Substitution notes on a minibinder for a DUF2283 domain-containing protein

The target is a DUF2283 domain-containing protein from Bacteria.

Target sequence: MKVLYDETNDILDVVFVDTDGTSGVAGYELDDGIILHVSAEWQPIQLTVVNYRRLTALPSIHFQGLARHSEDIRPRLIEIVTSPPVSAFLRLDSQSLYGHLVNPSLLEVCGSV

Starting binder, 88 residues, the first reference: MSEEERELEEAIDRLLRFLQFHVAGKAEEMYEIRRAKRRLGEEDLERIRELFEELVEFVRENPMVSEEDKRRGEELFERFLRKVRRYR

Structure prediction before any mutation:
């Protein structure tokens, strides 16, 4: 797992699985600026958070992007988001779709300090 | 800031947003584009163009991206190239 933080633009990228970018990967918006990439096998590949510090400061986020996905996709995304490794960075209540971002100190894992 | 510079920055931002949805594993390349966008010198523009060309190729090769979205990626890249020419 690799964590990359663009301090100037406040963008966090968490890479769970190293891919060549040509394998079947689809991006799903969880909320504005929060994107989860999954494989065709529904494995989490990457999480991107734009405005990371700003969003981390919020006590609660309503993940409306999740609510807008179809009934075929939404339960799969909720299962992924509420499970490791994604749940280390994001806490989601699967019923209300309210949650928050976890632990800004994890930015130090990649030596971004 | 000139109108041409504003339009170029907008074209870069639109293509970056599109690529964020359709390309994984290239976060360092996207970071490099964002950094080069802050300067927009001749060498920065050439680097941005090289990186965008590479990233758009990943979209072309991604079977989970619809043909409509692949065409949109091409249109955004062509728009970026036009704005670079006007900016220079």
């Amino acid at each position: 797992m690799k964590v990359l933080y663009d301090e100037t633009n406040d963008i966090l990228d968490v890479v769970f699985v190293d891919t060549d970018g040509t394998s079947g990967v689809a991006g799903y918006e969880l909320d504005d600026g929060i994107i989860l990439h999954v494989s065709a096998e529904w494995q989490p590949i990457q999480l991107t958070v734009v405005n990371y510090r700003r969003l981390t400061a919020l006590p609660s986020i309503h993940f409306q992007g999740l609510a807008r996905h179809s009934e075929d996709i939404r339960p799969r995304l909720i299962e992924i988001v509420t499970s490791p490794p994604v749940s280390a960075f994001l806490r989601l209540d699967s019923q209300s779709l309210y949650g928050h971002l976890v632990n800004p100190s994890l930015l130090e894992v990649c030596g971004s300090v | 800031m000139s109108e041409e510079e504003r339009e170029l920055e907008e074209a870069i931002d639109r293509l970056l947003r599109f690529l964020q949805f359709h390309v994984a594993g290239k976060a360092e390349e996207m970071y490099e584009i964002r950094r080069a966008k802050r300067r927009l010198g001749e060498e920065d523009l050439e680097r941005i163009r090289e990186l965008f060309e590479e990233l758009v190729e990943f979209v072309r090769e991604n079977p989970m991206v619809s043909e409509e979205d692949k065409r949109r990626g091409e249109e955004l890249f062509e728009r970026f190239l036009r704005k670079v020419r006007r900016y220079r």

The structures and effects described here are computed expectations from a prediction model, not measurements, and real binding may differ.

Trial 1 combined F21I, in the binder's helix 1, with F58I, in its helix 3. The pair is predicted to bind far more tightly than the starting design, and it became the reference. F21 had packed on the target's I35; I21 packed on E29 instead, and its backbone gained a hydrogen bond to H37, as did the backbone of the binder's V23. F58 had lain against D20, G21 and T22, whereas I58 kept only G21. The new backbone bonds may have helped, but the two substitutions were not separated.

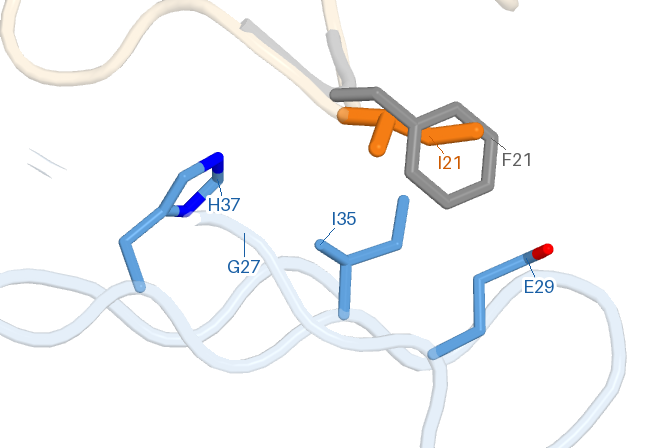
Close-up of F21I, with the old side chain in gray, the new one in orange and the target's G27, E29, I35 and H37 in blue. Each close-up shows one of several predicted models, with close polar atoms joined by dashes; the description keeps to bonds found in a majority of the models.

Trial 2 paired A24Q, in the loop after helix 1, with R34T, in helix 2. By the model, this version is far less likely to bind, and the reference stayed as it was. A24 had packed on the target's H37 and Q46, while R34 had formed a salt bridge with D6 and packed on N9 and I11. The model reached no reliable placement for the variant, so its new contacts cannot be read. Threonine carries no charge to pair with D6, which may be part of the loss, but glutamine's added bulk arrived at the same time.

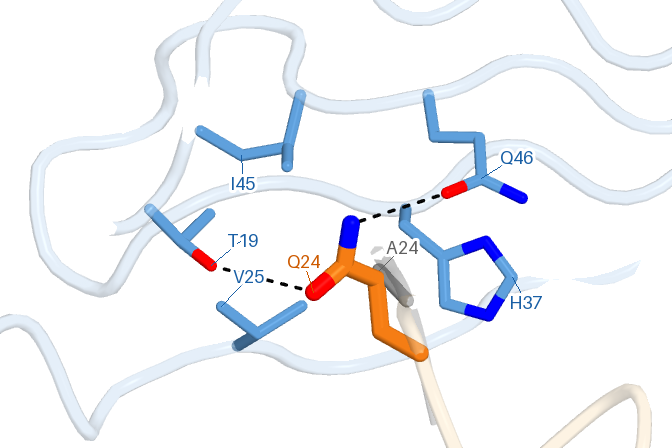
Close-up of A24Q with the target's T19, V25, H37, I45 and Q46.

Trial 3 joined I21F to V84A, a change in helix 4. It is a poorer predicted binder than the reference, which was kept. F21 packed on the target's G27 and I35 instead of E29 and held its backbone hydrogen bond to H37, but the neighboring bond from V23 disappeared. Position 84 had no steady target contact before or after. The lost V23 bond may have contributed, though the pair leaves the cause open.

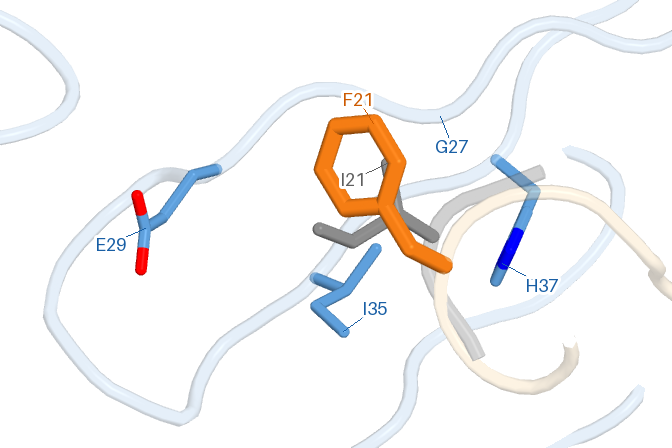
Close-up of I21F with the target's G27, E29, I35 and H37.

Trial 4 tested I21K alone. The predicted binding was about the same, and I21 stayed in the reference. Lysine gave up the packing on the target's E29, and V23 lost its backbone bond to H37, while the backbone bond from position 21 to H37 remained. The contacts do not explain why these losses cost so little.

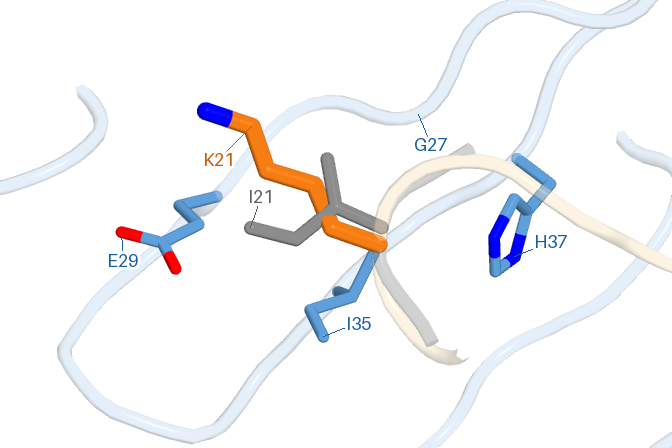
Close-up of I21K with the target's G27, E29, I35 and H37.

Trial 5 placed a lysine in the loop after helix 1, A24K. This single substitution is predicted to diminish binding greatly, so A24 was retained. The small alanine had sat against the target's H37 and Q46; with lysine, the predicted complex was too uncertain to yield contacts. A long, charged side chain is probably a poor replacement for a small nonpolar one here.

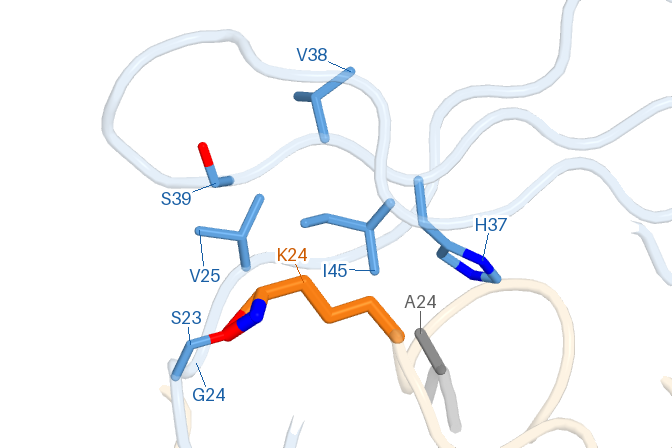
Close-up of A24K with the target's S23, G24, V25, H37, V38, S39 and I45.

Trial 6 brought together I21M and N62D, the latter in the loop between helices 3 and 4. The complex is predicted to be strongly destabilized, and neither change was carried forward. M21 packed on the target's I35 rather than E29, and the backbone bonds to H37 from positions 21 and 23 were both lost. The N62 side chain had bonded to the backbone of G24 and V25; D62 kept only the G24 bond, along with packing on S23. Aspartate's negative charge may suit this stretch of backbone less well than neutral asparagine, but methionine may share the blame.

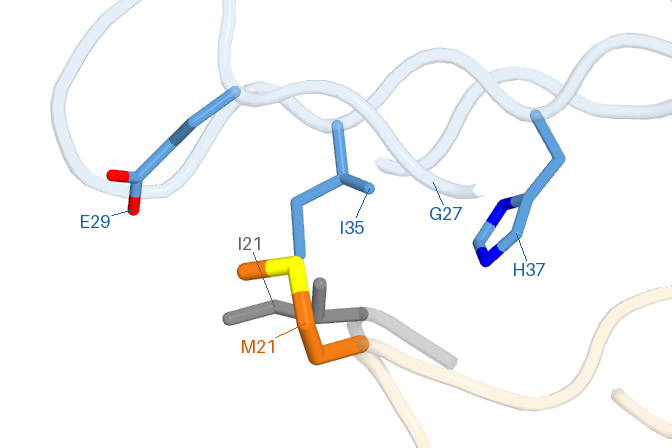
Close-up of I21M with the target's G27, E29, I35 and H37.

Trial 7 changed the next loop residue, P63H. It left the predicted binding essentially level, and the reference kept its proline. P63 had only slight contact with the target's S23 and G24, and H63 had only slight contact with S23. A side chain this lightly engaged probably has little influence either way.

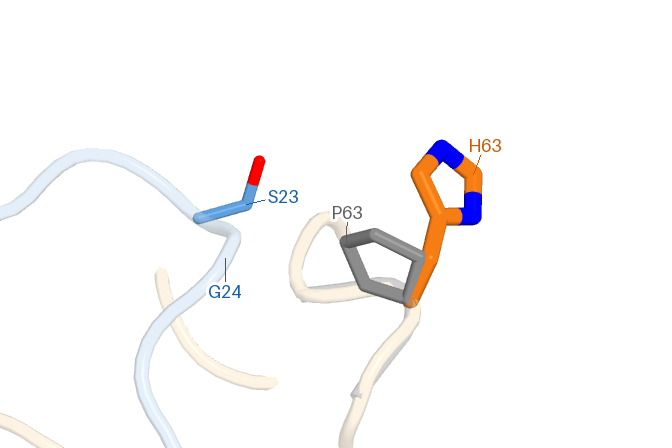
Close-up of P63H with the target's S23 and G24.

Trial 8 introduced Q20R near the end of helix 1. The result is a better predicted binder, and R20 entered the reference. The backbone hydrogen bond from position 20 to the target's H37 was unchanged, but the arginine side chain also packed on V50, and the binder's Y31 now packed on L4 as well as D6. Arginine's greater length likely lets it reach a surface that glutamine did not.

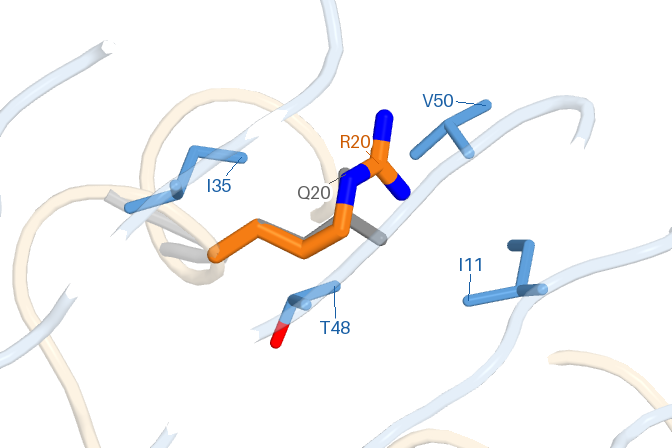
Close-up of Q20R with the target's I11, I35, T48 and V50.

Trial 9 tried A24V. It is predicted to bind far more weakly, and alanine remained in the reference. Valine packed on the target's V25, H37 and I45, a fuller set of nonpolar neighbors, but contact with Q46 was lost. Elsewhere, V23 lost its backbone bond to H37 and Y31 its packing on L4. Even this modest increase in size may be too much for the spot, disturbing the contacts around it.

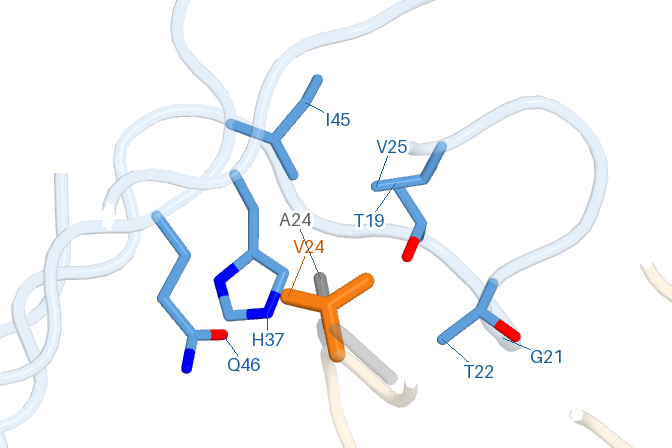
Close-up of A24V with the target's T19, G21, T22, V25, H37, I45 and Q46.

Trial 10 combined R20F with Y31K, in helix 2. Binding is predicted to be much weaker, so R20 and Y31 both stayed. F20 kept the backbone bond to the target's H37 but packed on I11 in place of V50. K31 still packed on D6 but no longer on L4, and the binder's M64 gained contact with S39. These modest shifts do not account for so large a drop, and the two substitutions cannot be told apart.

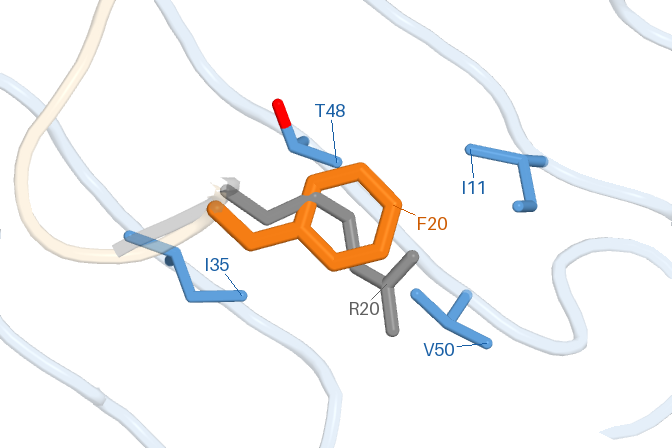
Close-up of R20F with the target's I11, I35, T48 and V50.

Trial 11 made A24H/N62Y, one substitution in each of the two contacting loops. This pair is a far poorer predicted binder, and the reference did not change. H24 formed a hydrogen bond to the target's T19 and packed on G21, V25, H37 and I45. Y62 packed on T22, S23 and V25, and its side chain bonded to the backbone of S23 and V25. The binder's R17 also gained a salt bridge with D32, while M64 lost A26 and A40. Two larger side chains may have made contacts of their own at the expense of the original fit.

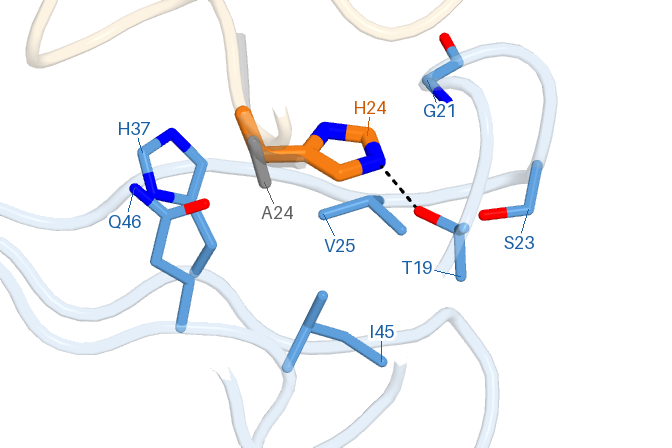
Close-up of A24H with the target's T19, G21, S23, V25, H37, I45 and Q46.

Trial 12 joined Y31I to N62Y. By the model, the pair is much less likely to bind, and the reference carried on with Y31 and N62. Y31 had packed on the target's L4 and D6, and the N62 side chain had bonded to the backbone of V25. The variant's placement was too uncertain to show what replaced them. Isoleucine lacks tyrosine's aromatic ring and polar group, a possible cost, but the trial does not isolate it.

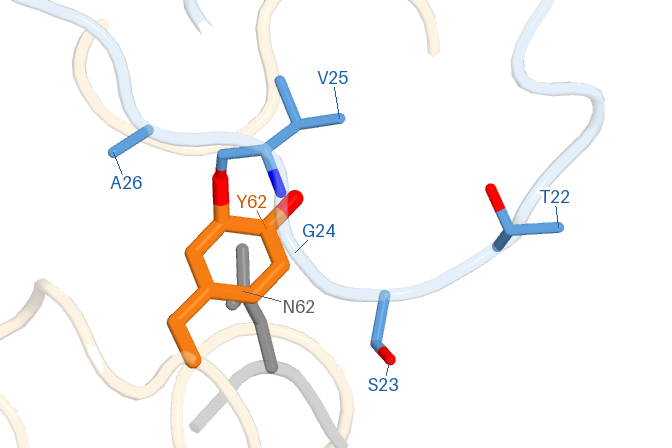
Close-up of N62Y with the target's T22, S23, G24, V25 and A26.

Trial 13 paired I21L with M64F, in the loop between helices 3 and 4. Together they are predicted to boost binding, and both entered the reference. L21 packed on the target's G27 instead of E29 and kept its backbone bond to H37. F64 touched the same residues as M64 had: G24, V25, A26 and A40. Y31 lost its packing on L4. An aromatic ring may suit that largely nonpolar patch, though leucine could equally deserve the credit.

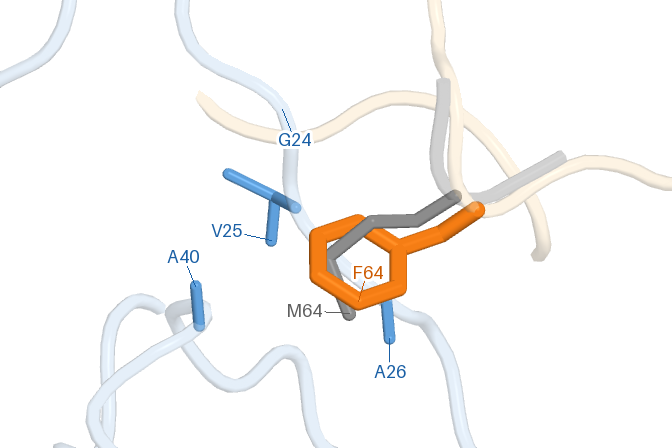
Close-up of M64F with the target's G24, V25, A26 and A40.

Trial 14 put R20K together with R34A. The complex is predicted to be far less stable, and both arginines were kept. R20 had packed on the target's V50, and R34 had paired with D6 through a salt bridge while packing on D6, N9 and I11. No dependable placement emerged for the variant. Alanine can neither carry the charge nor span the distance of arginine, a likely loss at position 34, although lysine at position 20 may also have contributed.

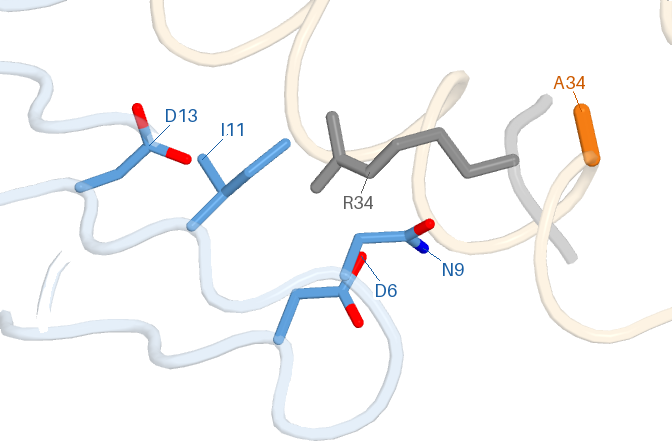
Close-up of R34A, the variant laid onto the earlier design's pose, with the target's D6, N9, I11 and D13.

Trial 15 tested N62V by itself. It is predicted to weaken binding severely, so asparagine stayed. The side-chain hydrogen bond to the backbone of the target's V25 vanished, and V62 made no steady contact. The whole pose shifted, and packing was lost from L21 to G27, A24 to Q46 and R34 to D6. Valine's side chain cannot hydrogen bond, which probably explains at least the missing anchor.

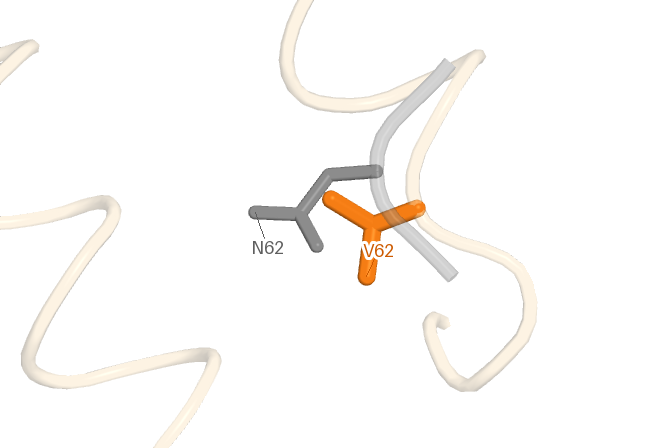
Close-up of N62V, the old binder laid onto the new pose, with no target residue close enough to be drawn.

Trial 16 combined A27V, in helix 2, with F64A. The model expects far weaker binding, and the reference was unchanged. V27 still packed on the target's D13, but A64 kept only G24 of the four residues F64 had touched. R20 exchanged its packing on V50 for a salt bridge with D13, while A24 lost Q46 and R34 lost its packing on D6. Alanine is probably too small to cover the patch F64 had filled, though valine's part is unknown.

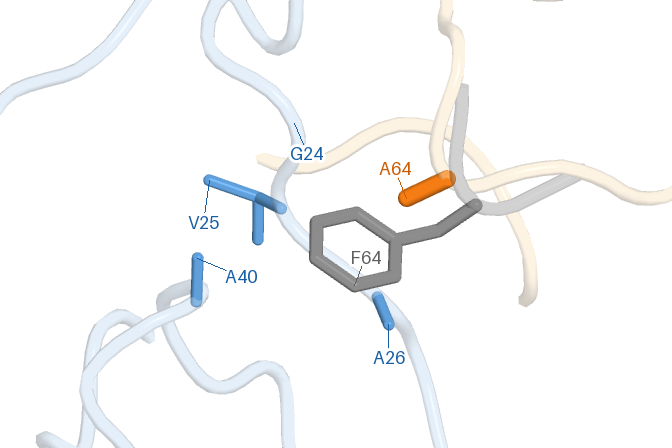
Close-up of F64A with the target's G24, V25, A26 and A40.

Trial 17 made the single substitution L21F. It is a far poorer predicted binder, and L21 remained. F21 packed on the target's E29 and I35 rather than G27, with its backbone bond to H37 intact. The contact list alone does not explain the drop; a bulky aromatic ring may simply fit this position less well.

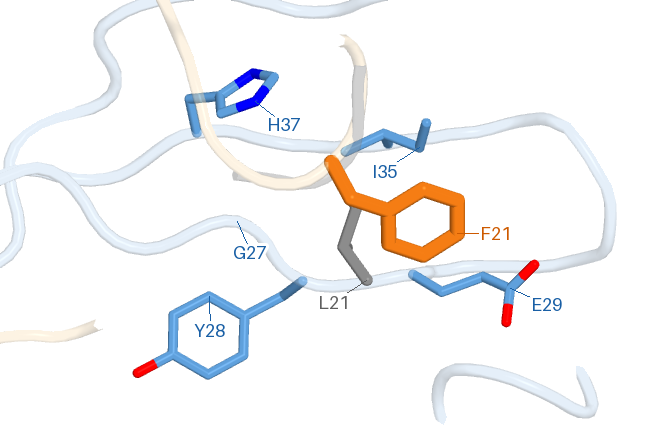
Close-up of L21F with the target's G27, Y28, E29, I35 and H37.

Trial 18 joined A27T to R34V, both in helix 2. Binding is predicted to fall sharply, and A27 and R34 were kept. A27 had packed on the target's D13, and R34 had held its salt bridge with D6 and its packing on D6, N9 and I11. The variant had no trustworthy placement. Uncharged valine cannot replace the salt bridge, a probable cost, but threonine's share is unresolved.

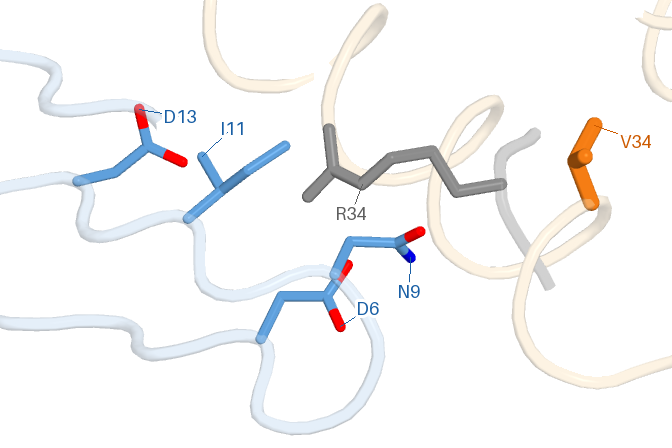
Close-up of R34V, the variant laid onto the earlier design's pose, with the target's D6, N9, I11 and D13.

The best design was therefore the reference set in trial 13, carrying Q20R, F21L, F58I and M64F relative to the start. It is predicted to bind far more tightly than the starting design.

Final sequence: MSEEERELEEAIDRLLRFLRLHVAGKAEEMYEIRRAKRRLGEEDLERIRELFEELVEIVRENPFVSEEDKRRGEELFERFLRKVRRYR

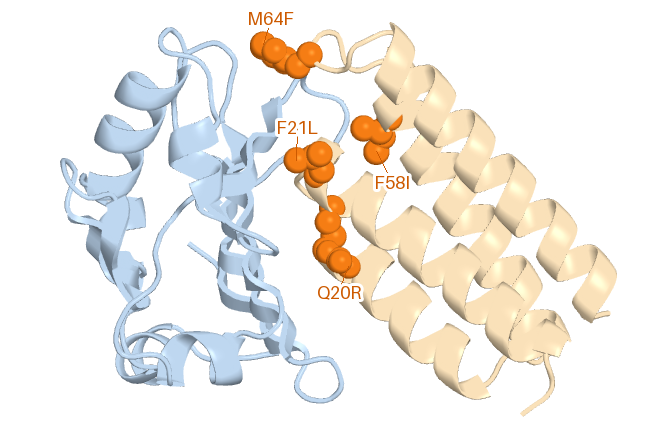
The whole final complex, with the target in pale blue, the binder in pale orange and the side chains that differ from the start as orange spheres.

For this target, the predictions favor a binder that keeps alanine at position 24, against H37 and Q46. Lysine and valine each failed there alone, and glutamine and histidine failed in pairs, so larger side chains are best avoided. Position 62 favors asparagine, whose side chain bonds to the backbone of V25; valine alone was much worse, and aspartate and tyrosine fared badly in company.

At position 21, leucine or isoleucine is favored over phenylalanine. Lysine was tolerated in place of isoleucine, and methionine was tested only beside N62D. Position 20 favors arginine over glutamine, with its side chain on V50; phenylalanine and lysine there remain unresolved.

Arginine at position 34 offers a positive charge to D6. Every pair that removed it was much worse, though none tested it alone. Similar doubt covers Y31, beside D6, and A27, beside D13: keeping them is the safer choice. A broad nonpolar side chain at position 64, preferably phenylalanine, appears to suit G24, V25, A26 and A40, while isoleucine at position 58 is supported only as part of a pair. E28, which forms a salt bridge with K2, and R38, which packs on T8, were never varied, so their importance is untested.